A binder for this site on a bacterial putative integron gene cassette protein faces mixed chemistry: aromatic and aliphatic side chains lie among aspartates, mostly on loops and short helices. Covering the greasy groups is generally favorable, but stripping water from the neighboring charges has a cost.

The target sequence is: MSYLRTQLATDFPAPTNWWQRLLDIDTANPGYRGKYHLVRSWLIEFDQSGDPWREIALDEQGSVVFAGPSQKDYGFWLDTNMREPDFSGESVTIEYFEQMWAASGVVAP

The starting binder, a nanobody, is: QVQLQESGGGLVQPGGSLRLSCAASGGISSVRLMSWVRQAPGEGREWVSSIVRNGRLTFYADSVKGRFTIARDNVKNTLYLLMDSLKSDDTAVYYCAKIIRDADGLLSSHWGQGTQVTVSS

The predicted pose of the binder on its target:
């Protein structure tokens, strides 16, 4: 397992009528709906093959916005074919990731 | 590219069962996430279920959890949705979907033509 902080996919606009145009993005992640505009970075856990598994979205203050996968949300990055080398960002420790995961209160499936 | 063809829809009474199939002529073994999405008349598209390439993780919308089962056969390049305990609210066109997210977070989606499921009382 390796752990990365990335600023990819943090340019979502504030939700007015935008979710109607983004319904396909939110369809499988109902707990994320309406919150993408708060995201300023992601913490991503990669498996031994370099595929993303757990993710934590962080706001400007570094607080958890949402996290996945869970029983309800399959995850934002789970449907990418990108692997760890394709992500720009910086490594974080497992200890930091696990602290933020615990703060999210999410139970992985 | 992957071409997707859904089948197995039909008319069924409430409480009935159907098995949907999706044949993927371009193969699905390289596609990390395969999904079922449905669209009822006059409604937006609703995600139903997803399954990862190795089959270890499956995900379901709350509305179908416990009633539907997704499976994929990467050798036969086929995605399945087993639907039990069908309700009238399950009436929709069901689509097999390959949805791939890029670095900007934007989705590229590829859909089949869909198969109609009608649950009538």
């Amino acid at each position: 397992m390796s752990y990365l902080r990335t600023q990819l996919a943090t340019d979502f606009p504030a939700p007015t009528n935008w979710w109607q145009r983004l319904l396909d993005i939110d369809t499988a992640n109902p707990g994320y709906r309406g919150k993408y505009h708060l995201v300023r970075s992601w913490l991503i856990e990669f498996d031994q093959s370099g595929d993303p598994w757990r993710e934590i979205a962080l706001d400007e203050q570094g607080s958890v916005v949402f996290a996945g996968p869970s029983q309800k949300d399959y995850g934002f990055w789970l449907d990418t074919n990108m692997r760890e080398p394709d992500f720009s960002g910086e490594s974080v420790t497992i200890e930091y990731f696990e602290q933020m995961w615990a703060a999210s209160g999410v139970v992985a499936p | 590219q992957v071409q997707l063809q859904e089948s197995g829809g039909g008319l069924v009474q409430p409480g009935g069962s159907l098995r949907l199939s999706c044949a993927a002529s371009g193969g699905i073994s390289s596609v990390r996430l395969m999904s079922w999405v449905r669209q009822a008349p006059g409604e937006g598209r609703e995600w139903v279920s997803s399954i990862v390439r190795n089959g270890r993780l499956t995900f379901y919308a709350d509305s179908v959890k416990g009633r539907f089962t997704i499976a994929r056969d990467n050798v036969k390049n086929t995605l399945y949705l087993l639907m039990d305990s069908l309700k009238s609210d399950d009436t929709a066109v069901y689509y097999c979907a390959k949805i791939i997210r890029d670095a900007d977070g934007l989705l590229s989606s590829h859909w089949g033509q869909g198969t109609q499921v009608t649950v009538s009382s």

All structures and outcomes here come from computation, and none has been measured. Numbering runs sequentially along each chain and follows no antibody scheme. Mutations are always in the binder, and each mutant is built from and compared with the reference, the best design so far.

Do F59Y in CDR2 and I99R in CDR3 push predicted affinity up or down? Phe59 rests against target Pro69, Tyr74, Leu78 and Pro109, while Ile99 only grazes target Asp79.

Prediction: Up, and both mutations enter the reference. Tyr59 keeps only target Tyr74 and Leu78, but Arg99 forms a salt bridge with Asp79. That charge pairing plausibly helps, though the two mutations are not separated.

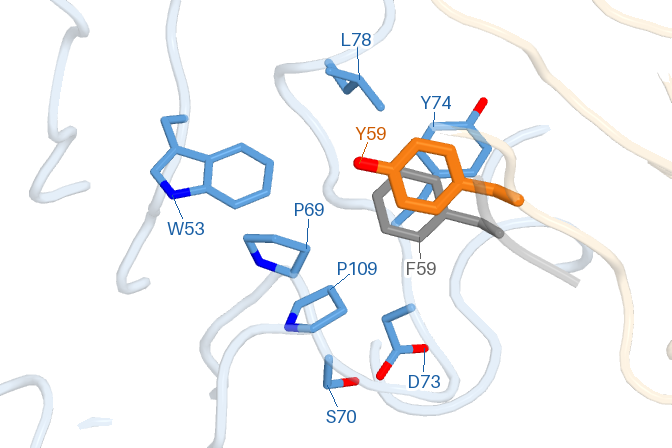
F59Y near target Tyr74 and Leu78, with the old side chain gray, the new one orange and target residues blue. Throughout, dashed lines are the polar contacts of just the one model drawn; the discussion ignores those that don't recur across predictions.

Would R99Y and D104I, both in CDR3, make modelled binding worse or better? Arg99 pairs with target Asp79, and Asp104 brushes target Ala9 and Phe12.

Prediction: Worse. Tyr99 lies against target Ile25 instead, and Ile104 makes little contact. Losing the salt bridge may contribute, as may replacing an aspartate with a greasy group that finds little to cover.

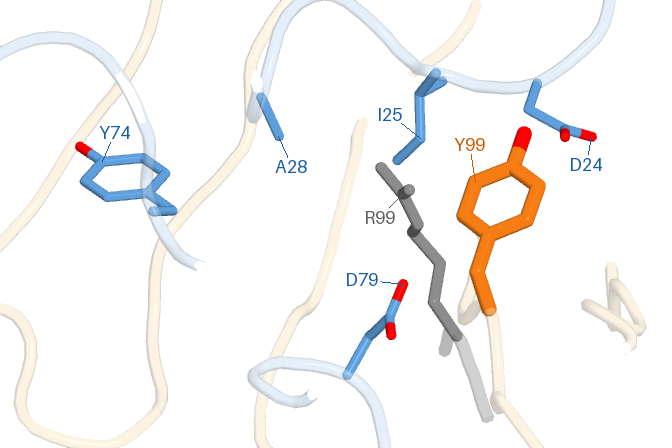
R99Y beside target Ile25 and Asp79.

Would R32Q, S50T and R99F be expected to mature affinity? Arg32 in CDR1 contacts target Asp51, Pro52 and Leu78 and hydrogen-bonds to the Pro52 backbone. Ser50 in CDR2 skims target Tyr74, and Arg99 bridges to target Asp79.

Prediction: No, they erode it. All three new side chains make only glancing contact, so the likely cost is giving up both arginines' interactions without replacing them.

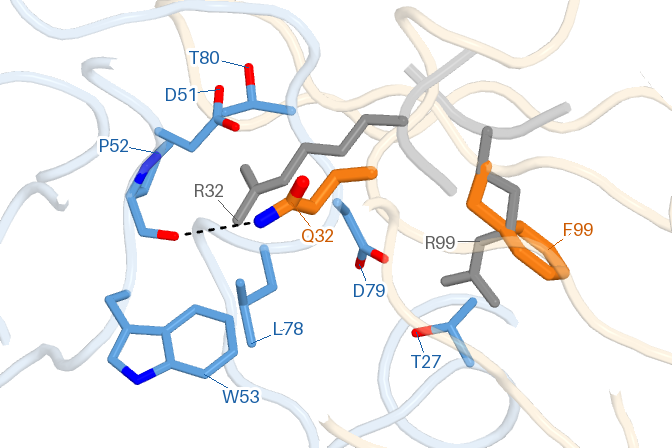
R32Q and R99F with target Asp51, Pro52 and Asp79.

Which way do R32I, L33I and G105F move predicted affinity? In CDR1, Arg32 meets target Asp51, Pro52 and Leu78, and Leu33 meets target Tyr74, Leu78 and Asp79. Gly105 in CDR3 hardly reaches target Ala9, Phe12 and Phe76.

Prediction: Down. Phe105 gains a broad patch including target Phe76 and Trp77, but the binder shifts. Neither isoleucine holds target Leu78, and binder Arg101 loses its salt bridge to target Asp79. The new packing apparently cannot repay the disruption.

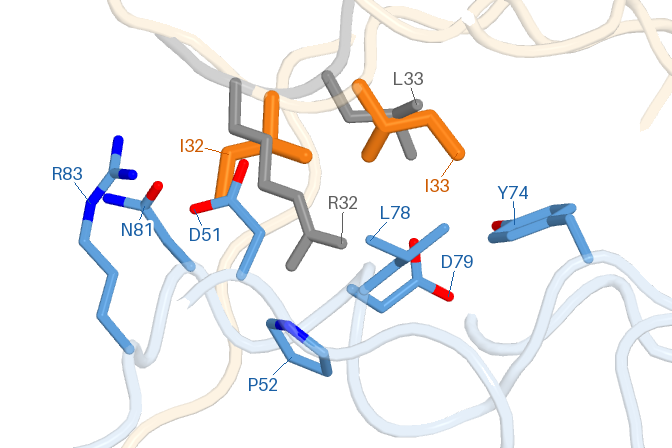
R32I and L33I among target Tyr74, Leu78 and Asn81.

Hypothetically, would R99N with D102T make computed binding worse or better? Arg99 has its bridge to target Asp79, while Asp102 in CDR3 lightly touches target Trp77 and Met82.

Prediction: Neither, so the reference stands. Asn99 scarcely reaches target Asp79, Thr102 stays peripheral, and binder Tyr59 picks up target Pro109. The salt bridge therefore seems dispensable here, unless the other changes compensate.

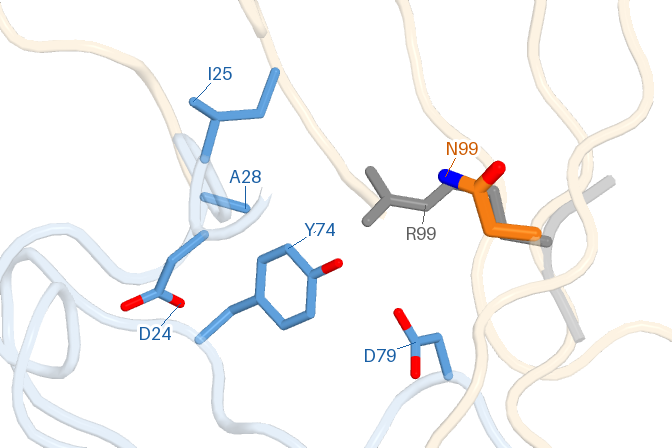
R99N near target Tyr74 and Asp79.

Would R32H, S50D and L107P count as affinity-maturing in the model? Arg32 lies on target Asp51, Pro52 and Leu78, Ser50 grazes target Tyr74, and Leu107 in CDR3 leans on target Asp79.

Prediction: No, they erode affinity severely. The binder cannot be placed reliably, so its contacts are unknown. An added carboxylate near an acidic surface and a proline constraining CDR3 are both possible causes.

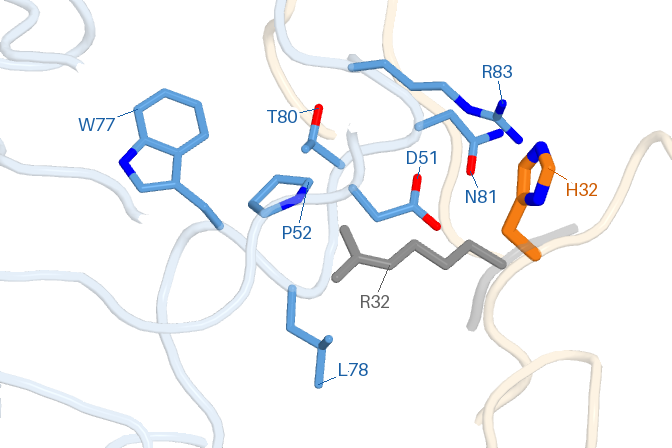
R32H, laid onto the reference pose, near target Asp51, Pro52 and Leu78.

Do R32K, Y59F and R99I raise or lower predicted affinity? Arg32 hydrogen-bonds to target Pro52, Tyr59 covers target Tyr74 and Leu78, and Arg99 pairs with target Asp79.

Prediction: They lower it. Lys32 preserves much of the arginine's role and Phe59 regains target Pro69, but Ile99 cannot form a salt bridge. Reverting positions 59 and 99 probably surrenders the earlier gain.

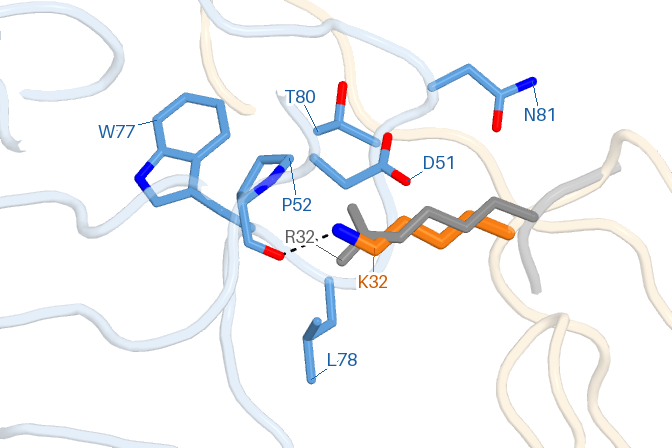
R32K beside target Asp51, Pro52 and Asn81.

Would R32L and R101Q leave modelled binding better or worse? Arg32 sits against target Asp51, Pro52 and Leu78. Arg101 in CDR3 spans target Phe76, Trp77, Asp79 and Thr80, with hydrogen bonds and a salt bridge.

Prediction: About the same, and neither mutation is kept. Leu32 retains the arginine's packing partners and adds target Asn81 and Arg83, while Gln101 loses the polar network. A gain at one position may be masking a loss at the other.

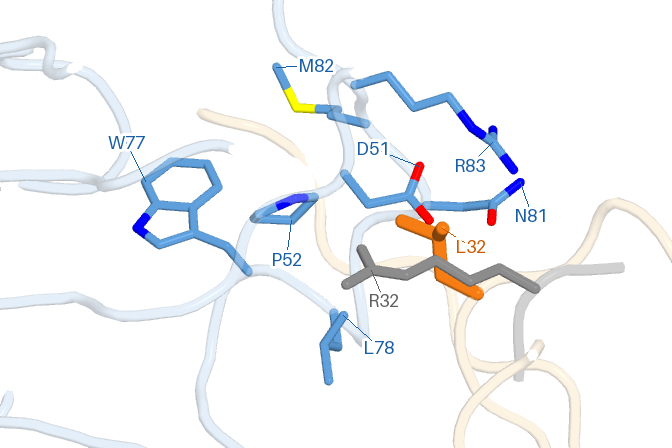
R32L with target Pro52, Leu78, Asn81 and Arg83.

Are R32F, L33Y and S50W predicted to mature affinity? Arg32 and Leu33 both contact target Leu78, and Leu33 also meets target Tyr74, which Ser50 just brushes.

Prediction: No, affinity falls sharply. No dependable arrangement of the complex emerges. Three aromatic side chains may overcrowd this region, but there are no contacts to confirm it.

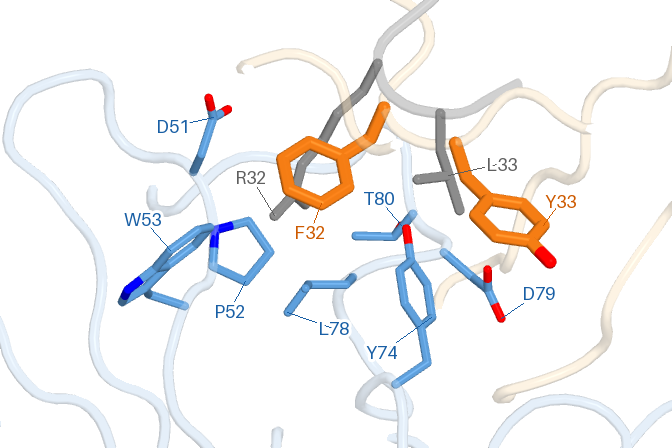
R32F and L33Y near target Pro52, Tyr74 and Leu78.

In your opinion, do R99N and D104Y send computed affinity up or down? Arg99 bridges to target Asp79, and Asp104 skims target Ala9 and Phe12.

Prediction: Down. Asn99 loses the bridge, and Tyr104 only grazes target Ala9. Since R99N is tolerated alongside D102T, suspicion falls on D104Y, although its contacts do not explain the loss.

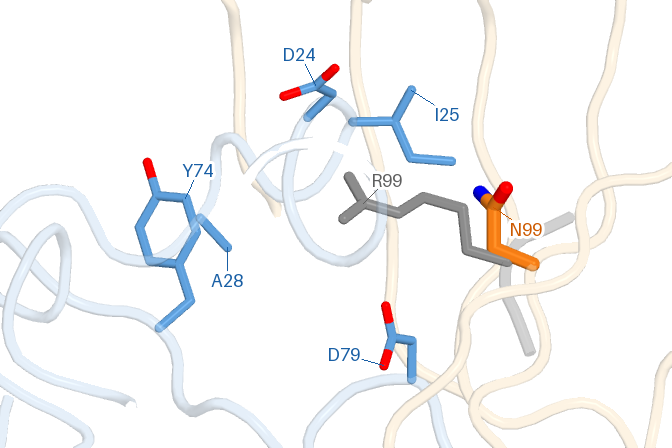
R99N with target Asp24, Ile25 and Asp79.

Would V31I, R32L and Y59F make predicted binding worse or better? Val31 in CDR1 has no steady partner, Arg32 contacts target Asp51, Pro52 and Leu78, and Tyr59 rests on target Tyr74 and Leu78.

Prediction: Far better, and this mutant becomes the reference. Leu32 covers the same patch while its backbone hydrogen-bonds to target Asn81, which Ile31 brushes. Phe59 meets target Pro69, Tyr74 and Pro109. Leucine may fill its site without the cost of burying a charge, but the credit belongs to the three mutations together.

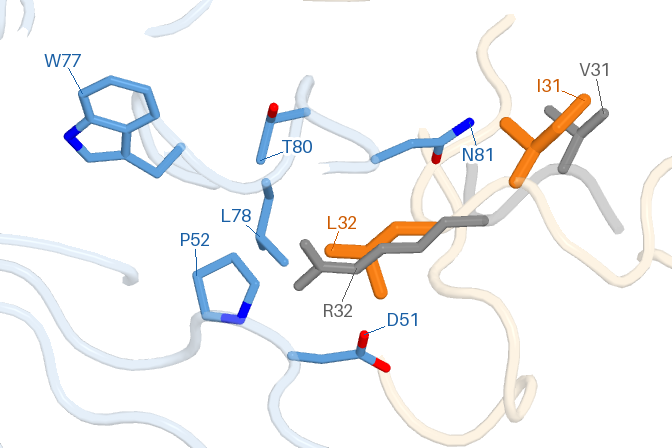
R32L and V31I near target Pro52, Leu78 and Asn81.

Would L33Y with D104S be expected to mature affinity? Leu33 now lies against target Tyr74 and Leu78, and Asp104 hardly touches target Ala9.

Prediction: No, the pair erodes it greatly. Both new residues keep the same partners, so the contacts leave the drop unexplained. Tyrosine may fit position 33 poorly, but D104S cannot be excluded.

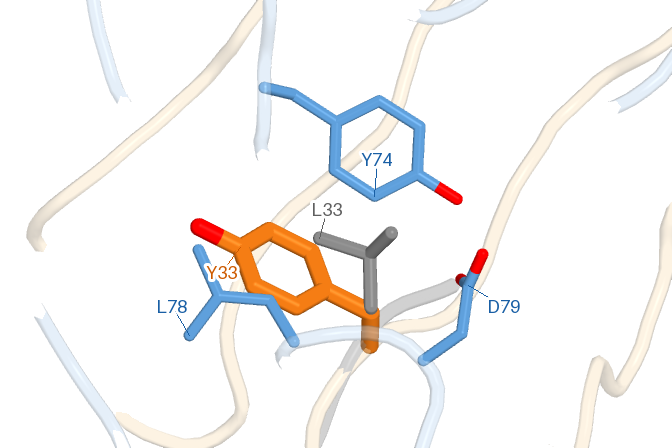
L33Y beside target Tyr74, Leu78 and Asp79.

Do V52W, D104Y and L106M push modelled affinity up or down? All replace marginal contacts: Val52 in CDR2 with target Trp53 and Leu78, Asp104 with target Ala9, and Leu106 in CDR3 with target Leu23.

Prediction: Down. Trp52 presses on target Trp53 and Leu78, but binder Leu32 loses its hold on Leu78. Tyr104 stays marginal and Met106 has no steady partner. The bulky indole may displace a more useful contact.

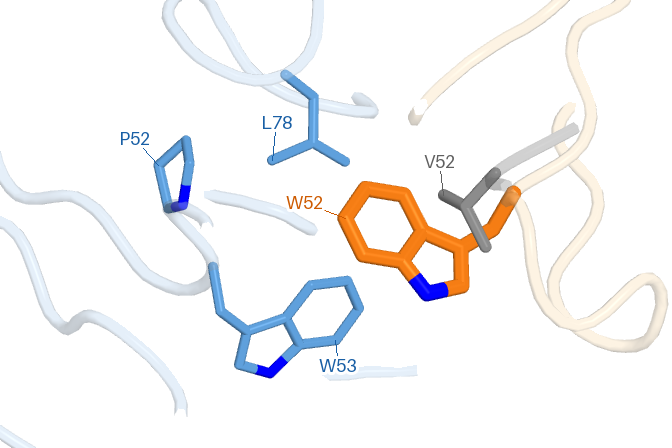
V52W with target Pro52, Trp53 and Leu78.

Hypothetically, would L57F and A103Y improve or worsen computed binding? Leu57 in CDR2 covers target Trp53 and Pro109. Ala103 in CDR3 meets target Leu8 and Met82 and shares a backbone hydrogen bond with target Ala9.

Prediction: Neither, and the reference is unchanged. Both rings keep the existing packing partners, and Tyr103 trades the backbone bond for one to target Ser88. Extra size seems to add little here.

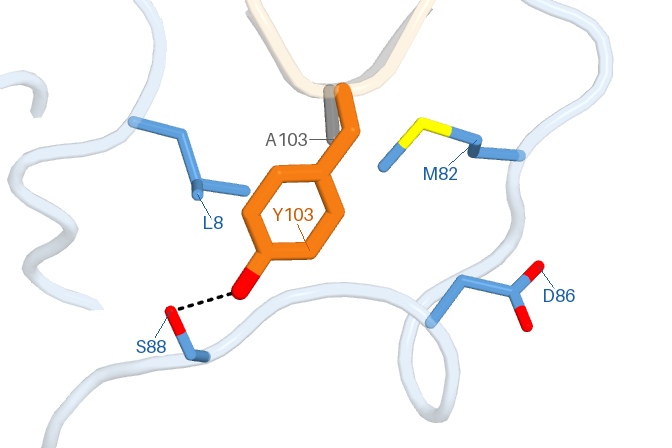
A103Y among target Leu8, Met82 and Ser88.

Would I100L and L107A, both in CDR3, be affinity-maturing in the model? Ile100 rests on target Asn81, and Leu107 on target Asp79.

Prediction: No, affinity stays about flat, and neither is kept. Leu100 retains target Asn81, and Ala107 makes a backbone hydrogen bond with target Leu22. Binder Arg99 loses the links to target Asp26 and Tyr74 that it has in the reference, so gains and losses may cancel.

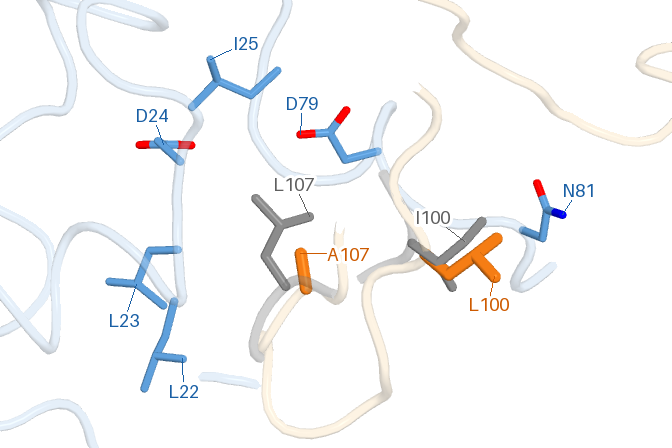
L107A and I100L near target Leu22, Asp79 and Asn81.

Which direction does predicted affinity take with L32S and L33I? Leu32 covers target Asp51, Pro52 and Leu78, and Leu33 covers target Tyr74 and Leu78.

Prediction: Steeply down. Ser32 hydrogen-bonds to the backbone of target Leu78 but gives up the leucine's packing, while Ile33 keeps its partners. Lost nonpolar coverage is the likely cause, though isoleucine's different branching may also matter.

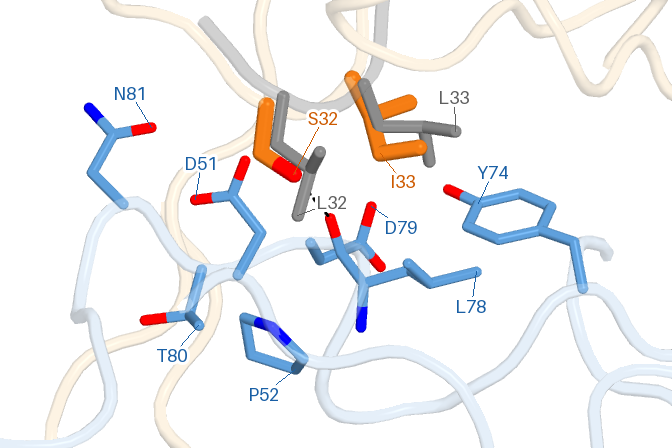
L32S and L33I with target Pro52, Tyr74 and Leu78.

Would S50R, I100Y and R101K make modelled binding worse or better? Ser50 now sits against target Tyr74, Ile100 against target Asn81, and Arg101 across target Phe76, Trp77, Asp79 and Thr80.

Prediction: Far worse. Arg50 gains a salt bridge to target Asp79, Tyr100 keeps its partner, and Lys101 loses only target Trp77. However, binder framework residue Trp47 lets go of target Thr27 and Ala28. The long arginine may crowd its neighbors, though these changes only partly explain so large a drop.

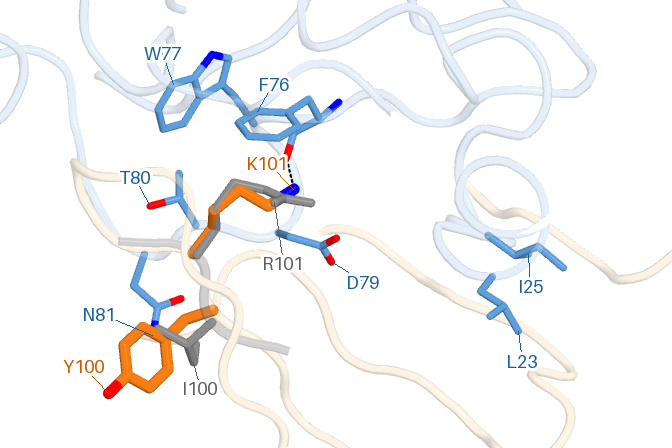
R101K and I100Y near target Trp77, Asp79 and Asn81.

The best design overall is the reference produced by V31I, R32L and Y59F. It differs from the start by V31I, R32L and I99R and is predicted to bind far better, with moderate confidence in the modelled interface.

Its sequence is: QVQLQESGGGLVQPGGSLRLSCAASGGISSILLMSWVRQAPGEGREWVSSIVRNGRLTFYADSVKGRFTIARDNVKNTLYLLMDSLKSDDTAVYYCAKRIRDADGLLSSHWGQGTQVTVSS

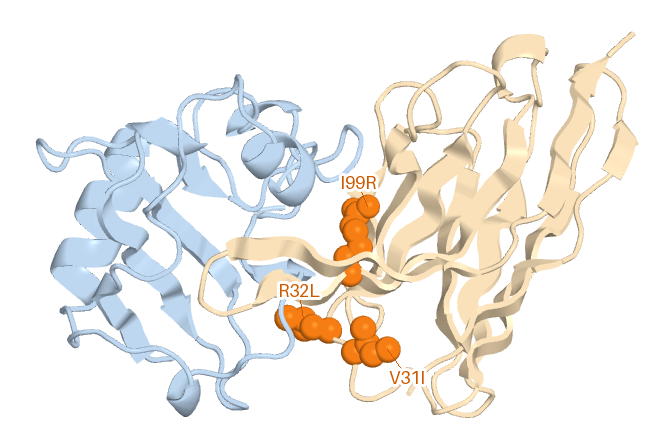
The whole final complex, with the target pale blue, the binder pale orange and side chains that differ from the start as orange spheres.

Against this target, the predictions favor moderately sized nonpolar side chains around target Pro52, Tyr74 and Leu78, supplied by binder Leu32 and Leu33. Binder Leu57 and Phe59 extend that coverage to target Trp53, Pro69 and Pro109. The favored design meets the acids with arginines: binder Arg53 pairs with target Asp51, Arg99 with target Asp26 and Asp79, and Arg101 with target Asp79 and the nearby backbone. Arg99 and Arg101 are each replaced without net loss in one combination, so neither is shown to be essential.

The predictions disfavor small or polar replacements for binder Leu32, aromatic residues at position 99, and bulk or charge at position 50. Every mutant that alters binder Leu33 or Asp104 also fares worse. These warnings are inferences from combined mutations, but together they favor preserving the existing fit over adding large side chains for the sake of new contacts.